Designing a nanobody against a PilZ domain-containing protein

A lone tryptophan sits on a strand at the binding site of this target, a PilZ domain-containing protein from Alphaproteobacteria. It shares the site with small and nonpolar residues and several arginines.

Target sequence: MTNNRTFVRIQTGGRISTTGKIFADSRSPTIDCTVIDLSARGACLDVHGTVEIPKRFTFLHGGLKKSCRILWQKGRRIGVSF

Starting nanobody: EVKLVESGGGLVQPGGSLRLSCAASGFTFSGYVDGWYRQTPGKQRDLVADILNDGSTIYGDSVKGRFTISRDNTKNTVYLQMNSLKPEDTAVYYCARLGFEGEKFYEYWGQGTQVTVSS

This is the structural model for those sequences.
């Protein structure tokens, strides 16, 4: 029996910016979101409003763009992978 | 206990094939992506391929058309079929599961398996 697992939890982002935007396509306005959790490769976002979010979208946060794919959705909360 | 165990690496001639396996156990993720990454000394790990819960896949540009990622849910195992191997595919290949426990994102990585493509 061996414990050869590697566990990495990487937290990025400073103390601030809990505000982000979702850009789904050029034909729709951007959607505001609150950043609940942020790491190097994923995030949990609270999406403002009742708009359907495509499975893939661009997340705008802190002056940077990140391509995202939804891994789960529960109400207004989504978990995404970058 | 969470585990990812890679196997299937080795030495192969250019043009050859290998199939990597990654057995996953102990996970309680609510949403995740499985993937293969590769790393050469002194460089960052690069995405080779990943596969989401719904079966959709993404491939790195240099491996499209040559590599295929797949998952067998009955064995909780992710595979990377590598065909038409080139010397530049030489690297340590890591299996990873990236996902959520609750609203927190975690990365789990295997220990890596060496793939060497050389005459």
């Amino acid at each position: 029996m061996t414990n050869n697992r590697t566990f990495v939890r990487i937290q990025t982002g400073g103390r601030i910016s809990t505000t982000g935007k979702i850009f789904a396509d050029s034909r729709s306005p951007t959607i505001d979101c609150t950043v609940i959790d942020l790491s190097a490769r994923g995030a949990c976002l609270d999406v403002h409003g009742t708009v359907e979010i495509p499975k893939r979208f661009t997340f705008l946060h802190g002056g940077l763009k990140k391509s995202c794919r939804i891994l789960w959705q529960k109400g207004r909360r989504i978990g995404v992978s970058f | 206990e969470v585990k990812l165990v890679e196997s299937g690496g080795g030495l192969v001639q250019p043009g050859g094939s290998l199939r990597l396996s990654c057995a996953a156990s102990g996970f309680t993720f609510s949403g995740y992506v499985d993937g293969w990454y590769r790393q050469t000394p002194g460089k960052q790990r690069d995405l080779v391929a990943d596969i989401l819960n719904d079966g959709s896949t993404i491939y790195g540009d240099s491996v499209k058309g040559r590599f295929t990622i797949s998952r067998d849910n009955t064995k909780n195992t992710v595979y990377l079929q590598m065909n038409s191997l080139k010397p530049e595919d030489t690297a340590v290949y890591y299996c990873a599961r990236l996902g959520f426990e609750g609203e927190k994102f975690y990365e789990y990585w295997g220990q890596g398996t060496q793939v060497t493509v050389s005459s």

The structures and binding effects described here are plausible, but all are computed and none is measured. Numbering runs sequentially along each chain, without an antibody scheme, and every mutation is in the binder.

At the start, the binder's CDR3 loop lays F100 against that tryptophan, target W72, while CDR2 faces target K55, R56 and R69. Each mutant is built from the current lead and compared with it.

1. What do G31D in CDR1 and E103D and Y106K in CDR3 do to the starting design? The mutant ranks far lower. In the current lead, E103 forms a salt bridge with target R77, and Y106 rests against target F7. A shorter acid might lack the reach, and lysine gives up the ring, but the mutant cannot be placed reliably on the target, so the cause stays open.

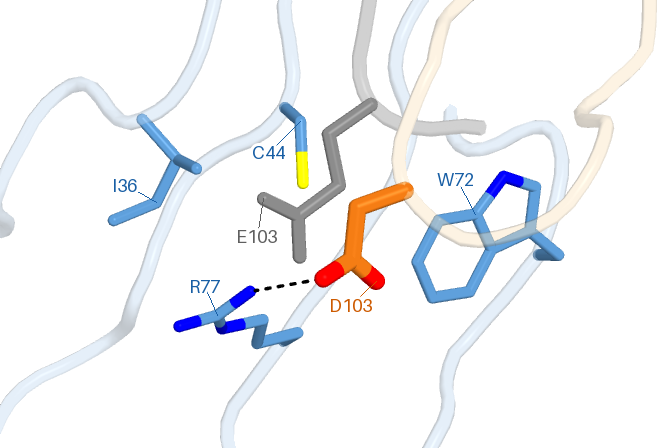
E103D is shown with the old side chain gray, the new one orange, and target I36, C44, W72 and R77 blue. These views use one predicted model apiece and draw its polar contacts as dashes; only those that persist from model to model count as bonds in the text.

2. How does I58D in CDR2 fare together with Y106W? It ranks far higher and becomes the current lead. Where I58 only leaned on target R56 and R69, aspartate forms salt bridges with them. The larger ring at 106 keeps target F7 and also reaches R5. Matching charge and broader packing are both plausible gains, though this mutant cannot separate them.

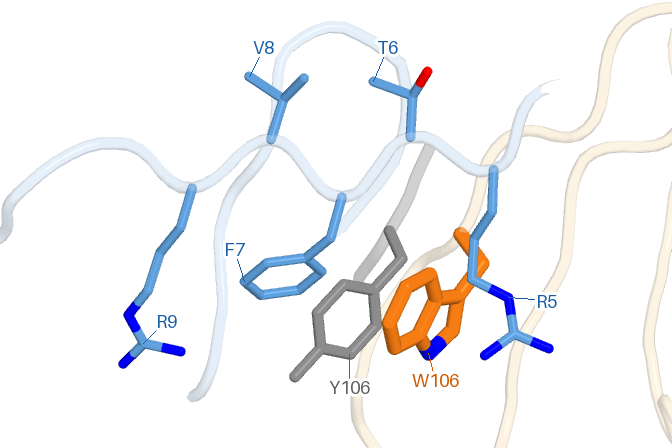
Y106W appears beside target residues R5 through R9.

3. What follows from F105S, W106R and E107N, all in CDR3? Together they are expected to hurt. Serine hydrogen-bonds to target S39 but gives up the ring's contact with S39, R41 and G42. Binder R106 finds no lasting partner, and N107 loses the salt bridge to target R41. The binder also shifts, parting its D58 from target R69, so the damage may extend beyond the loop.

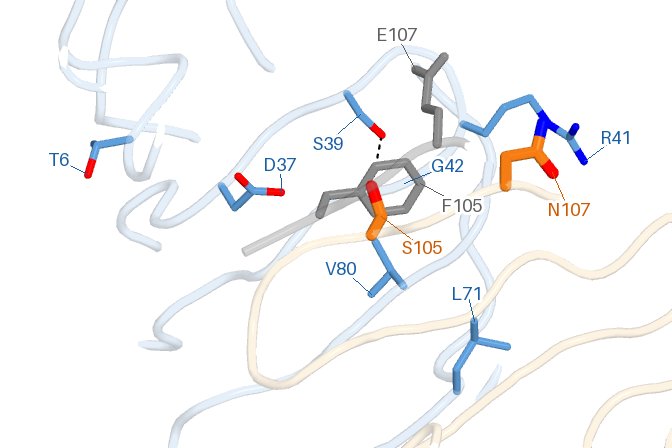
F105S and E107N are drawn with target T6, S39, R41 and G42.

4. What about G31L, G102A and F105Y? This mutant ranks far lower. Both glycines lie at the fringe of target W72, and F105 sits against target S39, R41 and G42. Each mutation adds bulk, so crowding is possible, but there is no dependable model of the complex to confirm it.

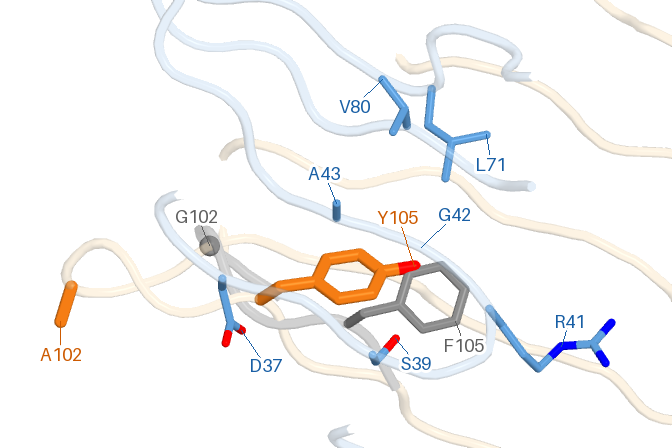
F105Y and G102A are shown with target S39, R41, G42 and L71.

5. Do F100Y and E107H help or hurt? They are expected to hurt badly. In the current lead, F100 fills a largely nonpolar patch of target A43, C44, L71, W72, G79 and V80, while E107 pairs with target R41. The mutant's placement is uncertain, but burying a hydroxyl and removing an acid could each be costly.

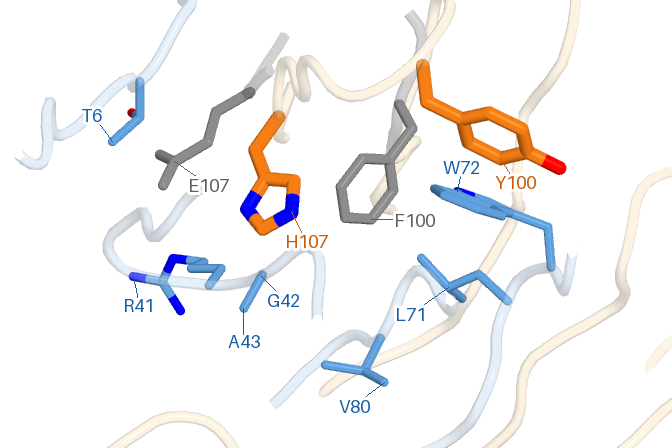
E107H and F100Y appear with target R41, A43, L71 and W72.

6. Where does a mutant with L52R, E107Y and Y108R land? It ranks far below the current lead. Binder L52 ordinarily touches target R69 and L71, E107 pairs with target R41, and Y108 hydrogen-bonds to target R5. No convincing arrangement emerges for the mutant, though making the binder more positive beside these arginines plausibly works against it.

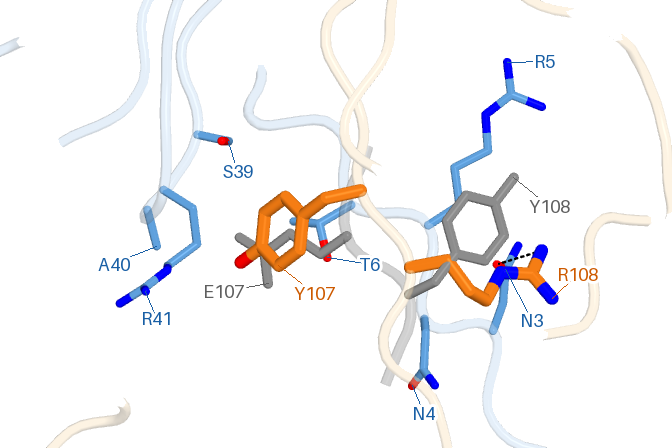
E107Y and Y108R are drawn near target R5, T6, S39 and R41.

7. What happens with S56D, F105I and W106Y? The mutant ranks higher and takes over as the current lead. Serine scarcely reached target R56, whereas D56 forms salt bridges with target R56 and R69. Binder I105 nestles against target D37, L38, S39, G42 and A43, and its backbone hydrogen-bonds to target R9 and D37. Returning to tyrosine at 106 keeps target F7 but releases R5. The added acid and the branched side chain's fit may both contribute.

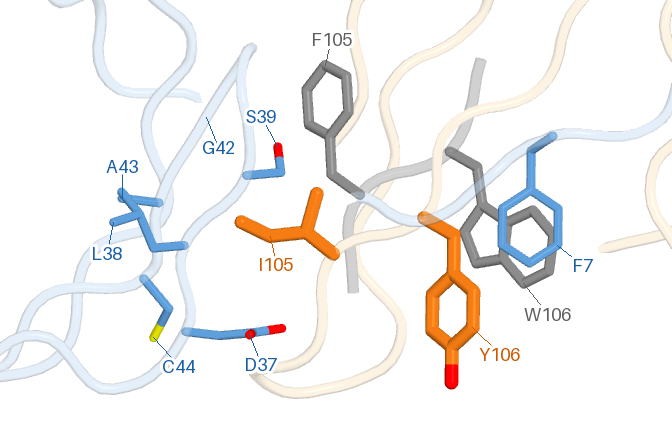
F105I and W106Y are shown with target F7, D37, L38, S39, G42 and A43.

8. How do D56E, G102W and E107R compare? They rank far lower, with no trustworthy structure to inspect. Arginine replaces an acid that pairs with target R41 and hydrogen-bonds to S39, so repulsion is a reasonable suspect. A bulky residue near target W72, or a longer acid facing R56 and R69, could also interfere.

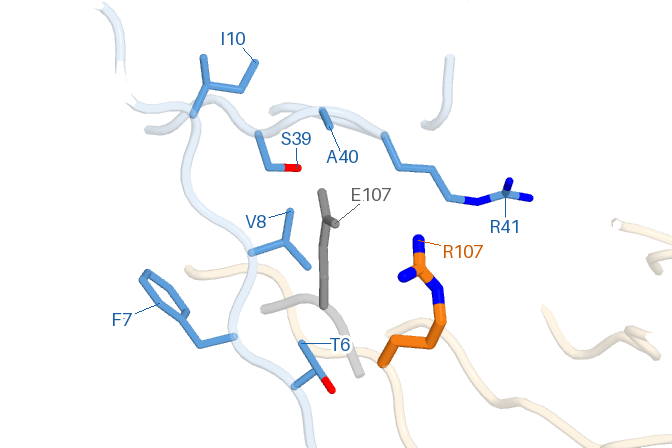
E107R appears among target F7, S39, A40 and R41.

9. What is the effect of D50F, D56T and Y108V? The set is expected to hurt greatly. It removes CDR2 acids that pair with target R69 and, for D56, with target R56 too, while Y108 has no stable contact to lose. Lost charge pairing seems the likeliest cause, although the mutant's position on the target is unresolved.

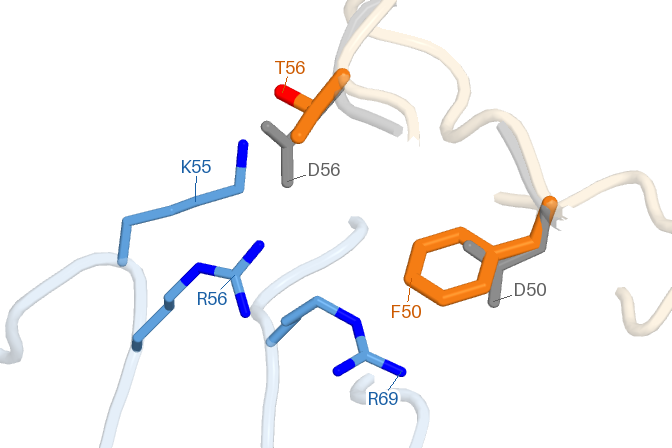
D56T and D50F are drawn with target K55, R56 and R69.

10. And D56N with R97S in CDR3? This pair ranks lower. Asparagine has roughly the shape of aspartate without the charge, and its links to target R56 and R69 disappear. Position 97 only grazes target R41 either way, but binder E107 loses its salt bridge there. The result suggests that charge matters at 56, without isolating it.

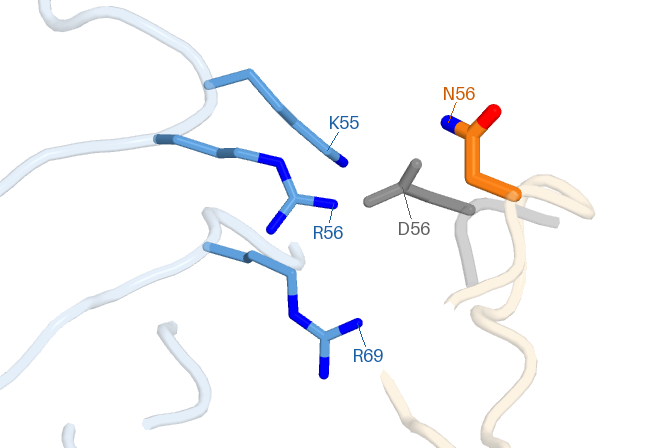
D56N is shown beside target K55, R56 and R69.

11. Which way do E103I and I105N move the design? They are expected to hurt. Isoleucine at 103 still touches target I36 and C44 but cannot pair with R77. Asparagine at 105 gains a hydrogen bond to target S39 but keeps only G42 from the surface that isoleucine covered. The new polar contact apparently does not repay these losses.

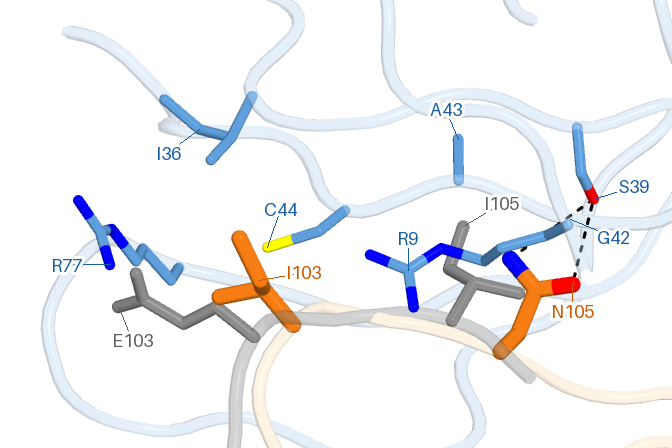
I105N and E103I appear with target I36, S39, G42, C44 and R77.

12. What comes of D58W and E107Q? The mutant ranks lower. Tryptophan merely brushes target R69, where aspartate paired with R56 and R69. Glutamine stays against target R41 but lacks the salt bridge and the hydrogen bond to S39. Neither bulk nor similar shape seems to stand in for negative charge.

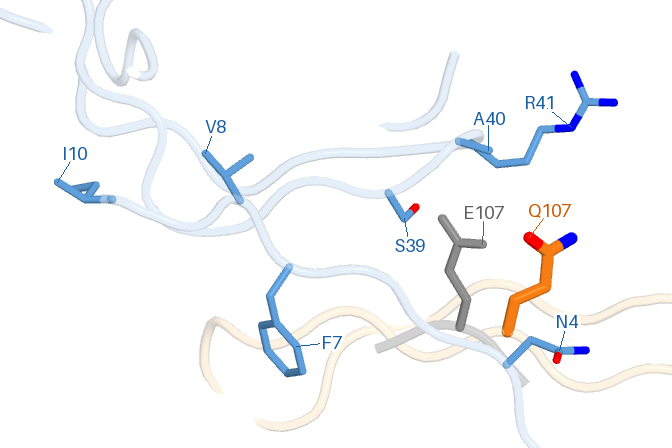
E107Q is drawn with target F7, S39, A40 and R41.

13. How does the design respond to G31D, L98F and I105T? It ranks lower. Binder D31 gains contact with target W72, while F98 keeps target R41 but loses S81. Threonine at 105 hydrogen-bonds to target D37 yet gives up isoleucine's close packing, which again suggests that this spot suits a nonpolar side chain.

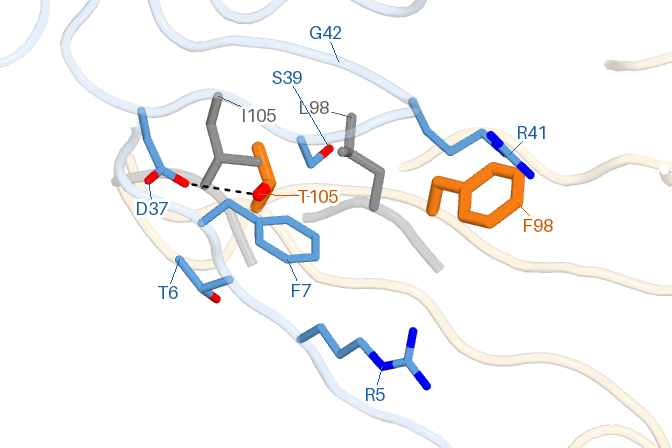
I105T and L98F are shown with target D37, S39, R41 and G42.

14. What do L98I and E103R bring? The pair is expected to hurt. Arginine at 103 lies along target I36, C44 and R77 as glutamate did, but now sets a positive charge beside R77. That reversal is a plausible cause, though I98 also loses touch with target S81.

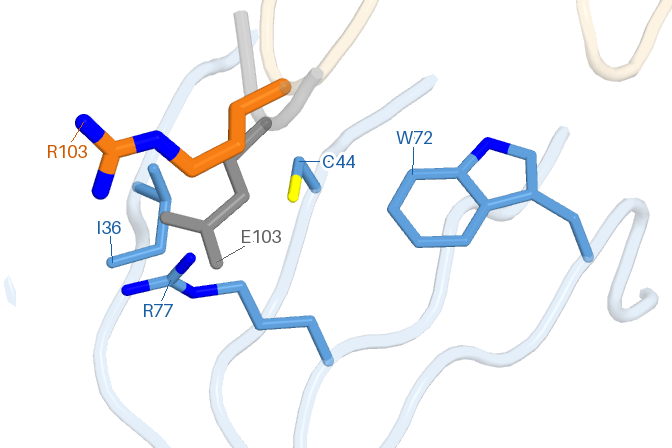
E103R appears beside target I36, C44, W72 and R77.

15. Where do L98V and Y108R leave things? The mutant ranks about level with the current lead, which is kept. Valine holds target R41 while losing S81, and position 108 has no persistent partner before or after. Both positions appear tolerant of these changes, even though binder Y37 and I105 shed some contacts.

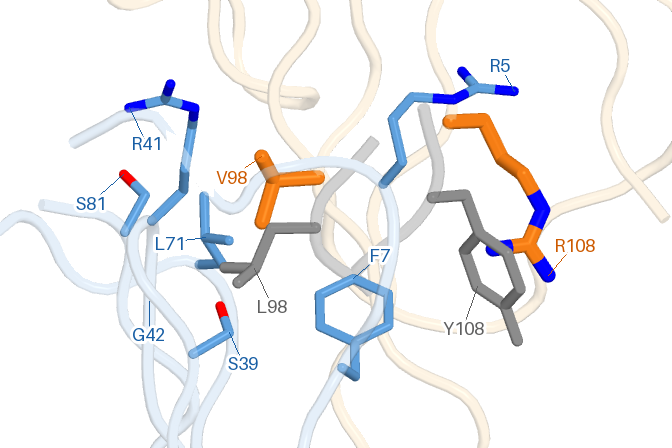
L98V and Y108R are drawn with target R5, F7, R41 and S81.

16. How about L98T, F100Y and E103V? This mutant ranks far lower. Tyrosine stays in the nonpolar patch and hydrogen-bonds to the backbone of target A43 and V80, but V103 loses the salt bridge to target R77, and T98 loses target S81. Both mutants carrying F100Y fall steeply, hinting that the patch prefers phenylalanine, although neither tests it alone.

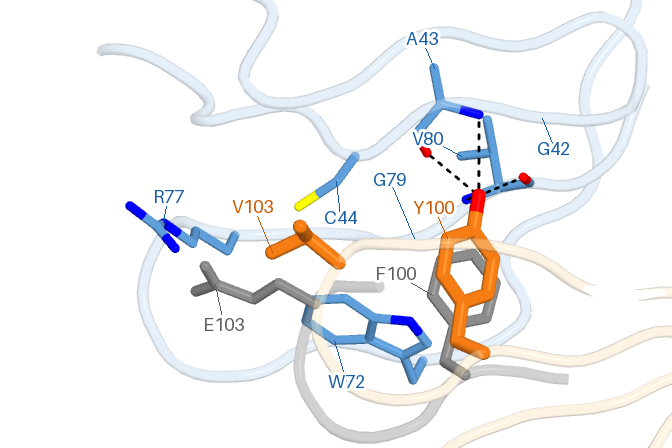
F100Y and E103V are shown with target A43, C44, W72, R77 and V80.

17. What results from D50N and Y108L? They are expected to hurt. Neutral N50 lets go of target R69, and L108 only skims target F7 and V8. Salt bridges from binder D56 to target R56 and from binder E107 to target R41 also vanish, so the mutations may unsettle charge pairing more widely.

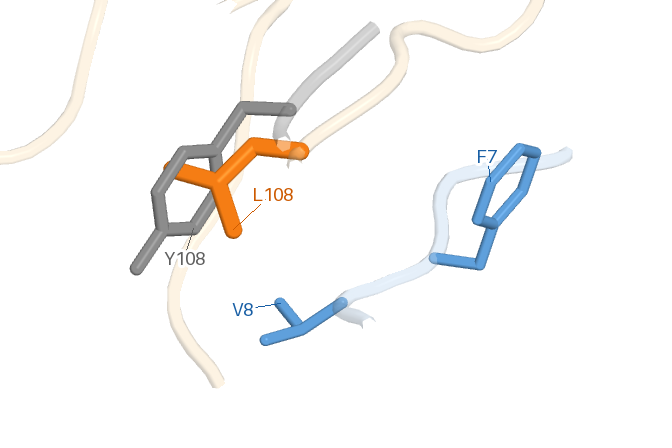
Y108L appears next to target F7 and V8.

18. How do D54N and D58I fare in CDR2? They rank lower. Asparagine loses the salt bridge to target K55, and isoleucine loses those to R56 and R69. Binder D50 also trades target R69 for R41. New contacts from binder Y32 to target L71 and W72 apparently do not compensate for the disrupted acidic cluster.

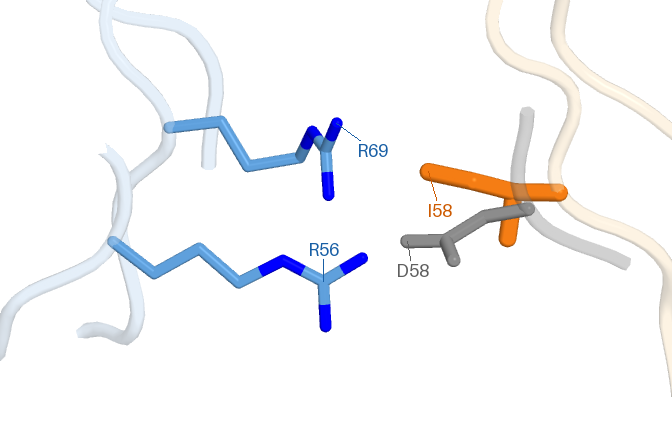
D58I is drawn with target R56 and R69.

The best design overall is mutant 7, which carries S56D, I58D and F105I, with position 106 back at its original tyrosine. It ranks far higher than the start, and its interface is predicted with moderate confidence.

Final nanobody: EVKLVESGGGLVQPGGSLRLSCAASGFTFSGYVDGWYRQTPGKQRDLVADILNDGDTDYGDSVKGRFTISRDNTKNTVYLQMNSLKPEDTAVYYCARLGFEGEKIYEYWGQGTQVTVSS

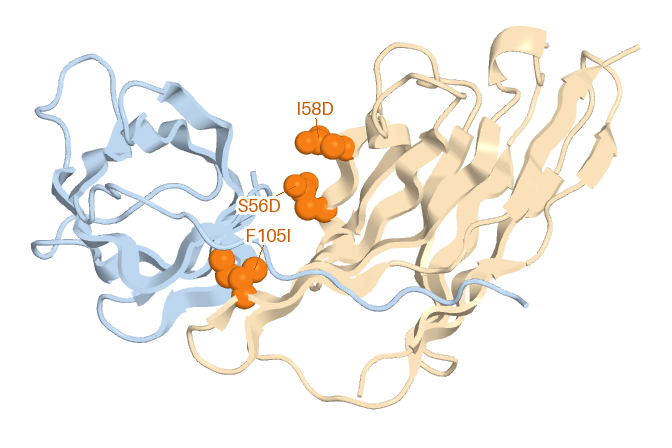
The whole final complex shows the target in pale blue and the binder in pale orange, with side chains that differ from the start as orange spheres.

The predictions favor a binder that meets this target's positive charges with acids. In CDR2, that means aspartates at 50, 54, 56 and 58, facing target K55, R56 and R69. In CDR3, it means glutamates at 103 and 107, paired with target R77 and R41 respectively.

They also favor close nonpolar packing from CDR3: phenylalanine at 100 beside target L71 and W72, isoleucine at 105 against target L38 and its neighbours, and an aromatic ring at 106 on target F7. Binder positions 98 and 108 seem to allow some variation.

Because the mutations come in groups, these preferences are inferences. The predictions argue against neutralizing or reversing the acids, putting polar side chains at 100 or 105, and, less certainly, enlarging the binder's glycines at 31 and 102.